# Mutating a nanobody against a multi-ubiquitin domain-containing protein

The target is a multi-ubiquitin domain-containing protein from Bacillales.

Target sequence: MQEEKKEHQVQIYLNSRPRIVDKEKLSFRDVIVLYYGSYDENPNVAYTVSHKRNEHTPSVSMVDGDEVQVKEGMMFSVSKTDKS

Starting nanobody, numbered sequentially along the chain: QVQLQESGGGLVQPGGSLRLSCAASGSISNYAVVGWYRQAPGKQREQVATIRVGASPEYADSVKGRFTISRDNAKNTVYLQMNSLKPEDTAVYYCNAGAEGIGGVQSQSWGQGTQVTVSS

A model of the two together, with the target as the first chain:
């Protein structure tokens, strides 16, 4: 039985994997935590996050402290690099 | 790993209230899941209330309407407000922070627990 989607629930994609969220905004760190499970504050770890409204729109980069208004079908790209 | 310490447990009469606190040594907002679990004597540890990033809080059926989880990210503290307590709520209550991403649960940190006893 499918759970009914609440009014402010939105489906987004993280590296093409679907995820339902019920926040109106997601921060740079929220996106990282949604994908990786935690945010690593080790300075040797660097994160790259970008988003686009759909596959036909340009990607927009995010940095720590940025927030984005969540839209239905929004696509996020998330990766990390360990410089150690 | 974040270190977690619970407080606020104690002995309370049926129908009473308690507020549990869980102080974290670091940022709880860096973890996908924070929450409260409990273990009664002779039983397995069970989920009581959790907050997941991007989602509304979730509660065990046995505590819905009586317990409320909340958090204060500025203080790195998670709370469990417990109202209308019943003898069956007697247990050790544990705070938990979990790293759970697309690939599932990767790690968890647990507090030492705080005893809640509901008895005349």
């Amino acid at each position: 039985m499918q759970e009914e989607k609440k009014e402010h629930q939105v489906q987004i994609y993280l590296n093409s994997r679907p995820r339902i969220v019920d926040k109106e905004k997601l921060s740079f760190r929220d996106v990282i935590v949604l994908y990786y499970g935690s945010y690593d504050e080790n300075p040797n770890v660097a994160y790259t996050v970008s988003h686009k409204r759909n596959e036909h729109t340009p990607s927009v980069s995010m940095v720590d402290g940025d927030e984005v208004q969540v839209k239905e079908g929004m696509m996020f790209s998330v990766s990390k690099t360990d410089k150690s | 790993q974040v270190q977690l310490q619970e407080s606020g447990g104690g002995l309370v009469q049926p129908g009473g209230s308690l507020r549990l606190s869980c102080a974290a040594s670091g940022s709880i907002s860096n973890y996908a899941v924070v929450g409260w679990y409990r273990q009664a004597p002779g039983k397995q540890r069970e989920q009581v209330a959790t907050i997941r990033v991007g989602a509304s809080p979730e509660y065990a059926d046995s505590v819905k309407g009586r317990f409320t989880i909340s958090r204060d990210n500025a203080k790195n503290t998670v709370y469990l407000q417990m109202n209308s307590l019943k003898p069956e709520d007697t247990a050790v209550y544990y705070c938990n922070a979990g790293a759970e991403g697309i690939g599932g649960v990767q790690s968890q940190s647990w507090g030492q627990g705080t005893q809640v006893t509901v008895s005349s």

All structures here are computed, and each mutation's effect is inferred from a model's assessment of the interface rather than measured.

## V53Q

Q: What happens when Val53, in the nanobody's CDR2, becomes glutamine?

A: Computed binding goes down. Val53 rests against Asp30, Val33 and Leu34 on a target helix, whereas with glutamine the model cannot place the binder reliably. A longer side chain probably fits this partly hydrophobic patch less well. The starting design remains the running best.

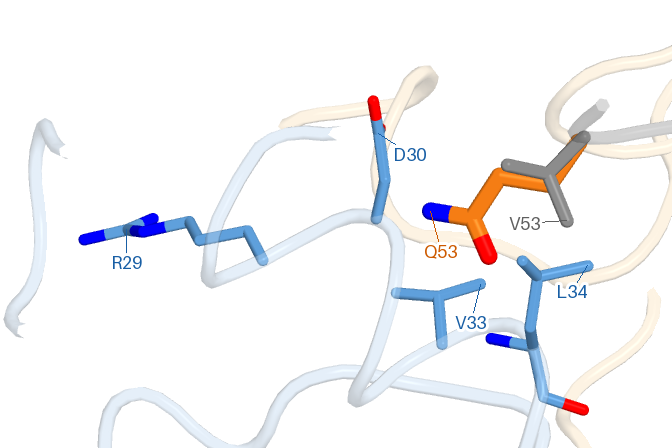
V53Q laid onto the earlier design's pose, with the old side chain in gray, the new one in orange, and target residues Arg29, Asp30, Val33 and Leu34 in blue. Here and below, any dashes link polar atoms that lie close in one sampled model; a bond that most other predictions lack is treated as absent in the text.

## V53F

Q: How does phenylalanine fare at the same position?

A: This candidate is less likely to bind, by the model. Its pose is too uncertain to read contacts from. Phenylalanine is hydrophobic like valine, so the difficulty may be fitting a large ring against the target's Val33 and Leu34. Val53 stays.

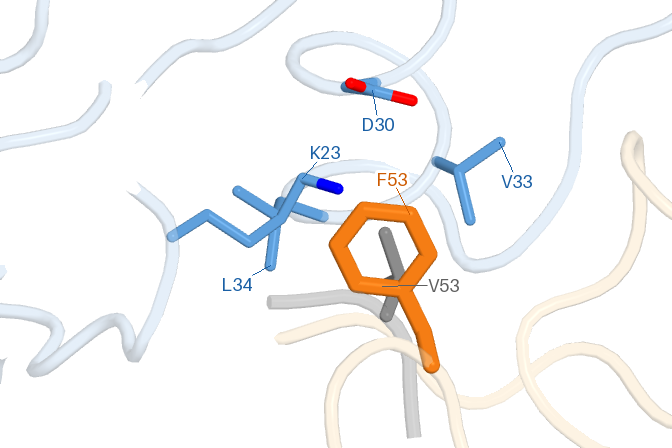
V53F with target residues Lys23, Asp30, Val33 and Leu34.

## V53H

Q: And histidine in place of Val53?

A: Predicted binding is weaker. Histidine could in principle hydrogen-bond to the target's Asp30, but no dependable pose emerges. Like glutamine and phenylalanine, it is bigger than valine, which points to size or shape as the shared problem.

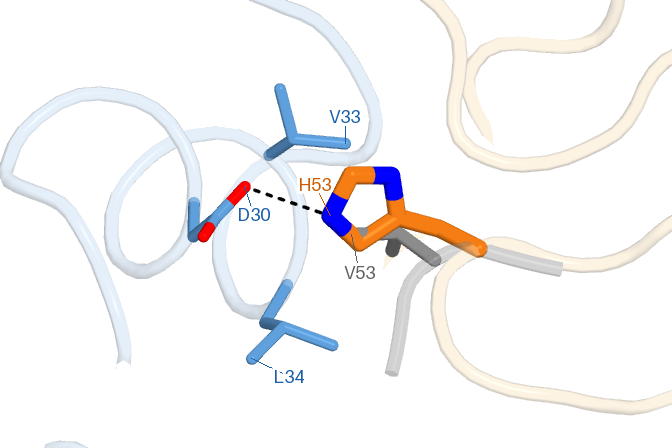
V53H with target residues Asp30, Val33 and Leu34.

## A55R

Q: What does arginine do in place of Ala55 in CDR2?

A: The mutation is predicted to be beneficial. Alanine only grazes the target's Asp22. Arginine forms a salt bridge with it and lies along the target's Ile20, Val21 and Asp22, so both its charge and its length seem useful.

CDR3 gains contacts too: the binder's Ile102 meets the target's Arg19, and the binder's Gly103 forms a backbone hydrogen bond with the target's Tyr35. A55R becomes the running best.

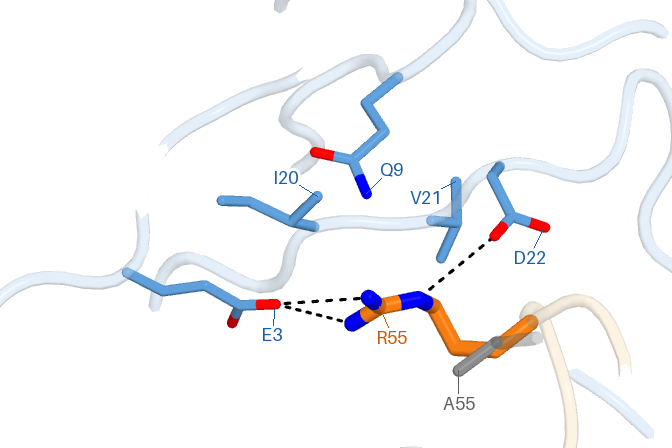
A55R with target residues Glu3, Gln9, Ile20, Val21 and Asp22.

## G54Y

Q: What if the binder's neighboring Gly54 becomes tyrosine?

A: Computed binding falls below the running best. Gly54 makes backbone hydrogen bonds with the target's Asp22 and Lys23, and with tyrosine the model finds no convincing arrangement. The backbones approach closely here, probably leaving too little room for a ring. The mutation is dropped.

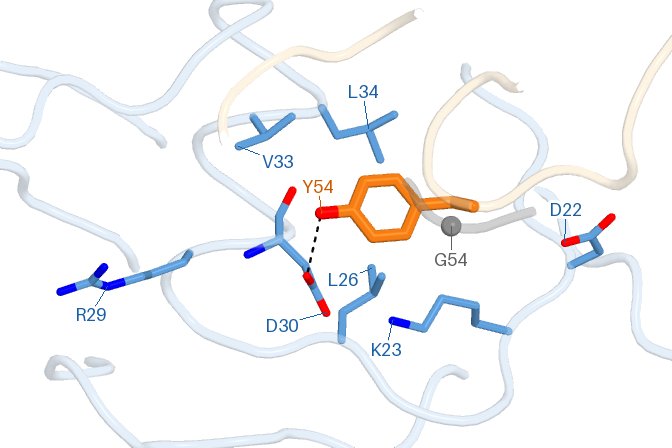
G54Y with target residues Asp22, Lys23, Leu26, Arg29, Asp30, Val33 and Leu34.

## G54A

Q: What if Gly54 becomes alanine instead?

A: The candidate is more likely to bind, by the model. Alanine keeps the backbone hydrogen bond to the target's Asp22, loses the one to Lys23, and nestles against Val21 and Leu34. Its methyl group seems to fill a small hydrophobic space that glycine leaves empty. The running best is now G54A/A55R.

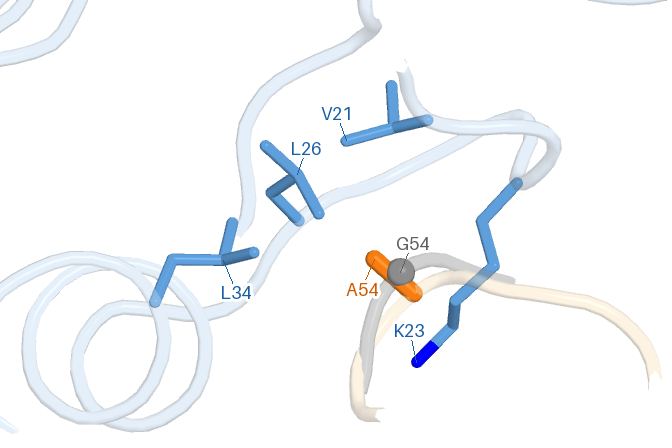
G54A with target residues Val21, Lys23, Leu26 and Leu34.

## A99L

Q: How does leucine do in place of Ala99 in CDR3?

A: Predicted binding is much weaker. Alanine sits at the fringe of the target's Gly37 and Ser38, while leucine presses against Ser38. The contacts alone do not explain the drop, though this small, polar stretch of loop may offer little to a bulky hydrophobic group. Ala99 stays.

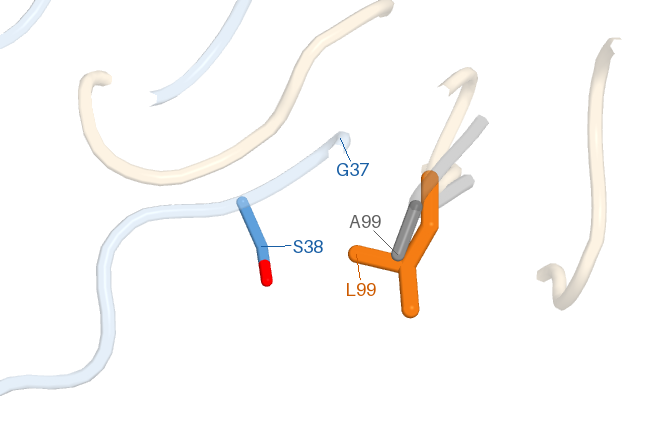
A99L with target residues Gly37 and Ser38.

## G98R

Q: What comes of replacing Gly98 in CDR3 with arginine?

A: Computed binding goes up sharply. Both residues merely skim the target's Gly37, and the backbone hydrogen bond between the binder's Gly103 and the target's Tyr35 is lost, so the contacts do not account for the gain. Replacing a flexible glycine might steady CDR3, but that is a guess. The running best becomes G54A/A55R/G98R.

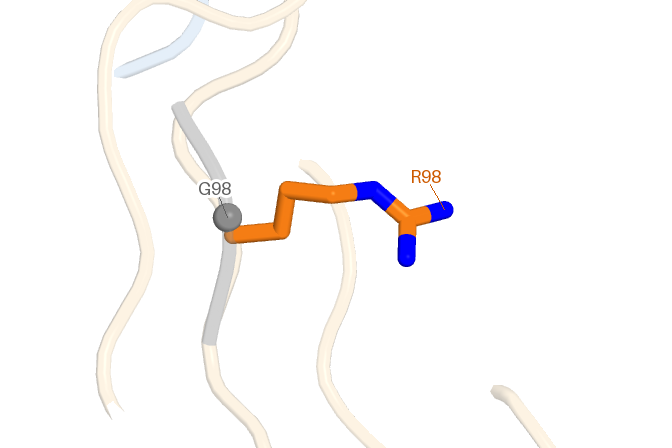
G98R, with no target residue close enough to be drawn.

## A54N

Q: What is the effect of asparagine in place of the binder's Ala54?

A: It is predicted to be strongly deleterious. Asparagine retains alanine's contacts with the target's Val21, Leu34 and Asp22, and adds a hydrogen bond to the backbone of Ile20. Nearby, the binder's Val53 gains a backbone hydrogen bond to the target's Lys23, while the binder's Arg55 loses its contact with the target's Val21.

The added bonds may not repay the cost of squeezing a polar amide into a tight, hydrophobic spot. Ala54 is kept.

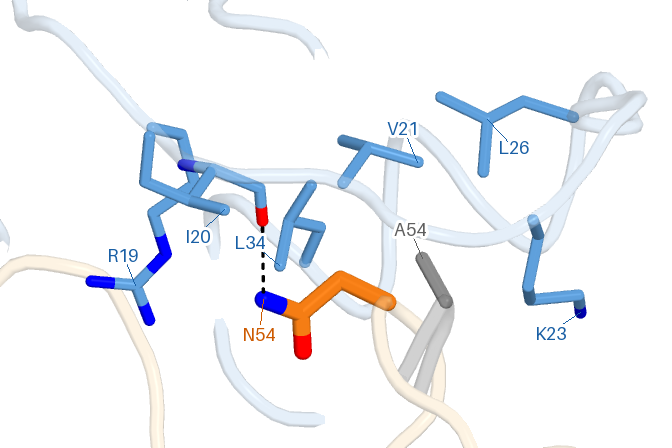
A54N with target residues Arg19, Ile20, Val21, Lys23, Leu26 and Leu34.

## R55S

Q: How does the design respond when Arg55 in CDR2 becomes serine?

A: Predicted binding weakens. Serine makes a hydrogen bond involving the backbone with the target's Asp22, but the salt bridge is gone, as is the packing along Ile20, Val21 and Asp22. A short, neutral side chain apparently cannot replace these, and Arg55 stays.

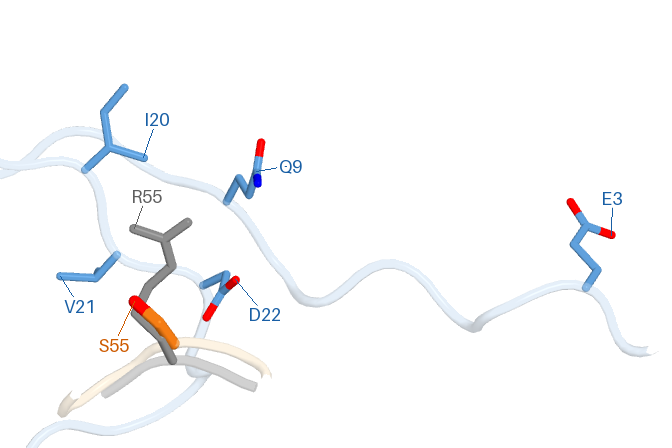
R55S with target residues Glu3, Gln9, Ile20, Val21 and Asp22.

## Y31G

Q: What follows from changing Tyr31 in CDR1 to glycine?

A: The candidate is far less likely to bind, by the model. Tyr31 leans on the target's Ser38, and without it the binder's placement becomes uncertain. Glycine removes that side chain and may also loosen a stretch of CDR1 where the binder's Asn30 and Ala32 pair with the target's backbone. The running best keeps its tyrosine.

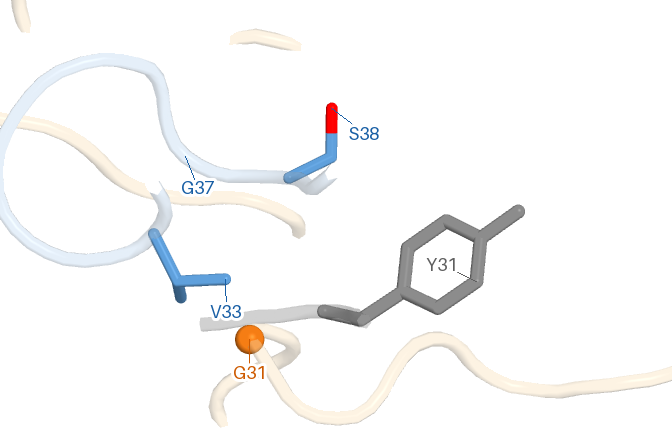
Y31G with target residues Val33, Gly37 and Ser38.

## V53Y

Q: What does tyrosine do in place of the binder's Val53?

A: Computed binding drops steeply. Valine's fit against the target's Asp30, Val33 and Leu34 gives way to a complex the model cannot settle on. Together with glutamine, phenylalanine and histidine, this suggests that the site has little room for larger side chains, polar or not. Val53 is retained.

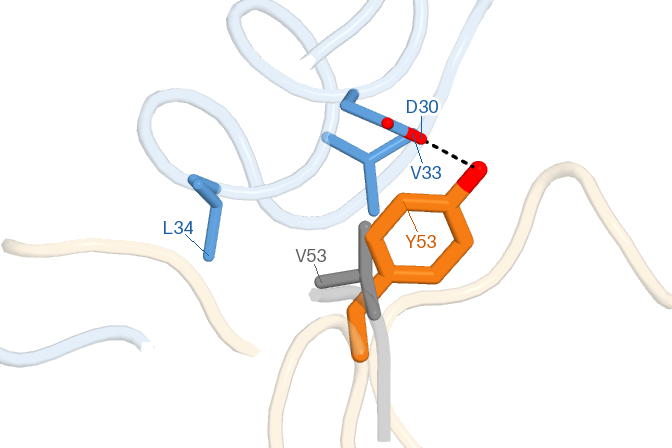
V53Y with target residues Asp30, Val33 and Leu34.

## S29K

Q: How does lysine fare in place of Ser29 in CDR1?

A: The mutation is predicted to be neutral. Serine and lysine each make only glancing contact with the target's Val33. The position seems peripheral enough to accept a long, charged side chain without profiting from it, and the running best is unchanged.

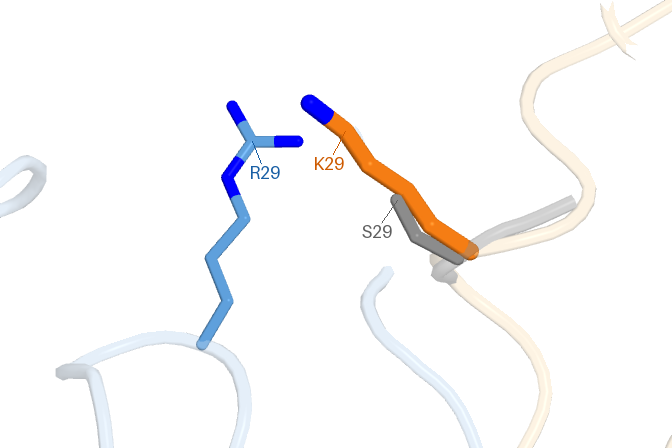
S29K in the binder, with the target's Arg29.

## R55G

Q: What if the binder's Arg55 becomes glycine?

A: Predicted binding is far weaker. Glycine only grazes the target's Asp22, giving up the salt bridge and the packing along Ile20 and Val21. The binder's Ser56 also loses its backbone hydrogen bond to Asp22, although the binder's Ala54 now meets the target's Lys23. As with alanine and serine, arginine's reach and charge seem to be missed, so Arg55 stays.

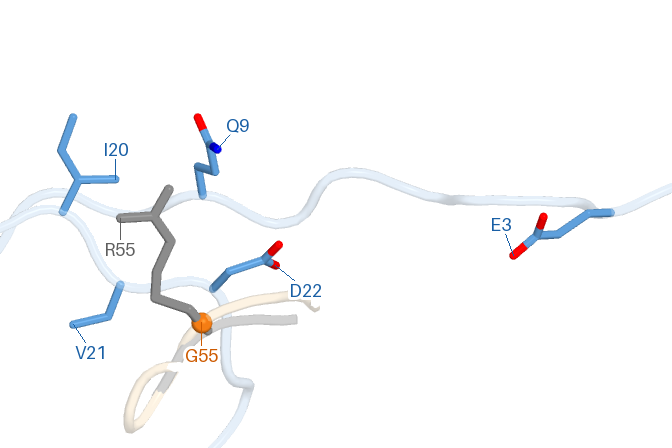
R55G with target residues Glu3, Gln9, Ile20, Val21 and Asp22.

## S27A

Q: What happens when Ser27 in CDR1 becomes alanine?

A: Predicted binding stays about the same. Either residue just brushes the target's Glu41, so the serine hydroxyl appears to contribute little. The mutation is not carried forward.

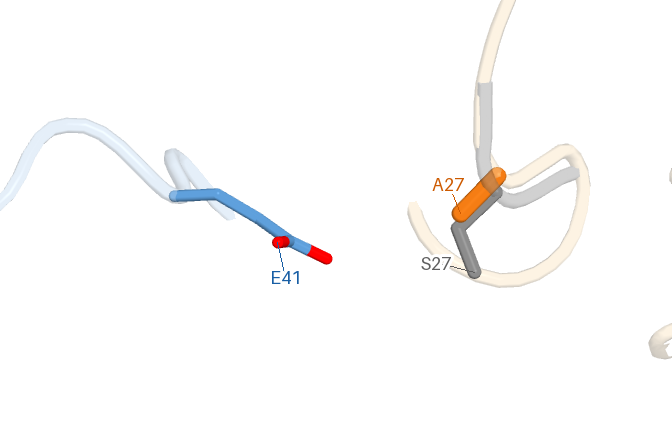
S27A with the target's Glu41.

## E100R

Q: What comes of swapping Glu100 in CDR3 for arginine?

A: Computed binding goes down sharply. Glutamate lightly touches the target's Val33 and Gly37, and arginine only Gly37, too small a change to explain the drop. Reversing the charge close to the binder's Arg98 might unsettle the loop. Glu100 is kept.

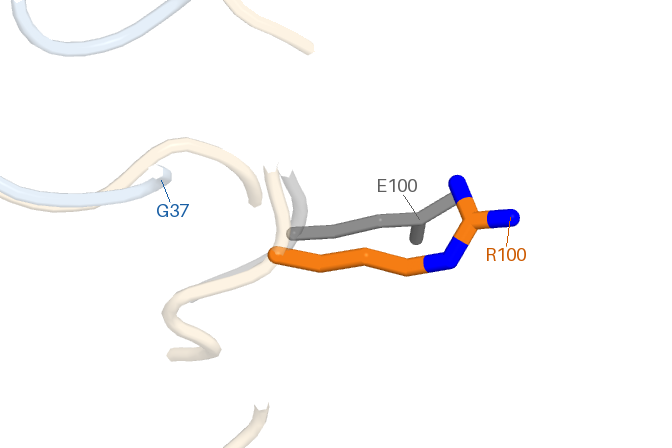
E100R with the target's Gly37.

## A54D

Q: How does aspartate do in place of the binder's Ala54?

A: The mutation is predicted to be highly deleterious. Alanine tucks against the target's Val21 and Leu34 and bonds to the backbone of Asp22, whereas aspartate yields no reliable pose. As with tyrosine and asparagine, the side chain is probably too large, and burying a negative charge would add to the cost. The running best is unchanged.

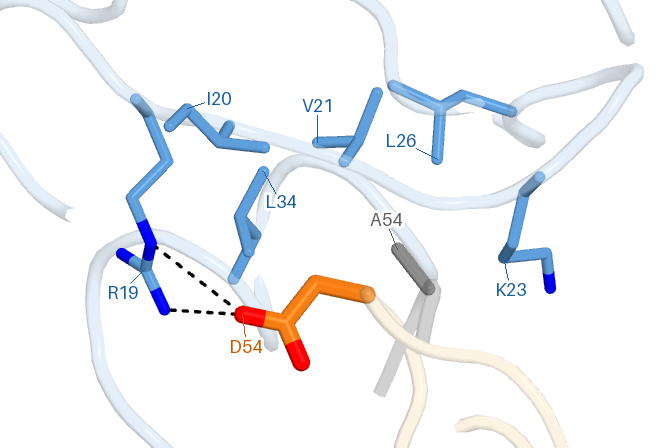
A54D with target residues Arg19, Ile20, Val21, Lys23, Leu26 and Leu34.

## G54A/A55R/G98R

The best design overall carries G54A/A55R/G98R. Its predicted binding is far stronger than the starting nanobody's, and the model is confident of its interface.

Final sequence: QVQLQESGGGLVQPGGSLRLSCAASGSISNYAVVGWYRQAPGKQREQVATIRVARSPEYADSVKGRFTISRDNAKNTVYLQMNSLKPEDTAVYYCNARAEGIGGVQSQSWGQGTQVTVSS

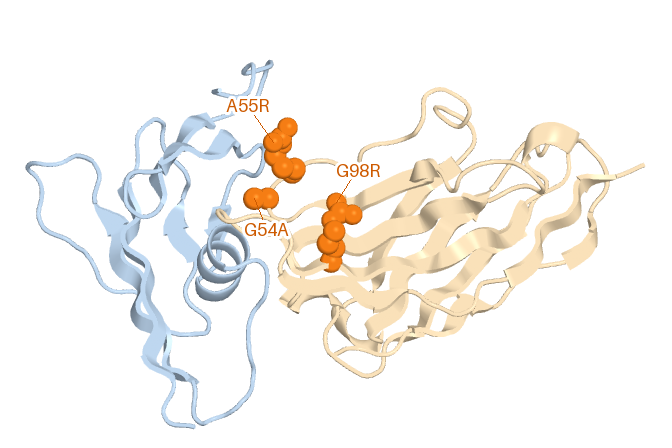
The whole final complex, with the target in pale blue, the binder in pale orange, and the side chains that differ from the start as orange spheres.

## What this target wants from a binder

In CDR2, the predictions favor a compact valine at 53 against the target's Asp30, Val33 and Leu34, and an alanine at 54 against its Val21 and Leu34. Position 55 does best with arginine, which runs along the target's Ile20 and Val21 and forms a salt bridge with Asp22. The binder's Ser56 hydrogen-bonds to that same aspartate.

In CDR1, the model favors keeping Tyr31 against the target's Ser38. On either side, the binder's Asn30 and Ala32 pair with the backbone of the target's Tyr39 and Gly37, and Asn30 also hydrogen-bonds to the target's Arg29 and Glu41. Binder positions 27 and 29 seem indifferent to the mutations tried.

In CDR3, Ile102 lies against the target's Arg17, Arg19 and Tyr35 and bonds to the backbone of Tyr35, though like Asn30, Ala32 and Ser56 it is never mutated. The predictions favor arginine at 98, alanine at 99 and glutamate at 100, for reasons the contacts leave unclear.

The predictions argue against side chains larger than valine at 53 or alanine at 54, short ones at 55, glycine at 31, leucine at 99 and arginine at 100.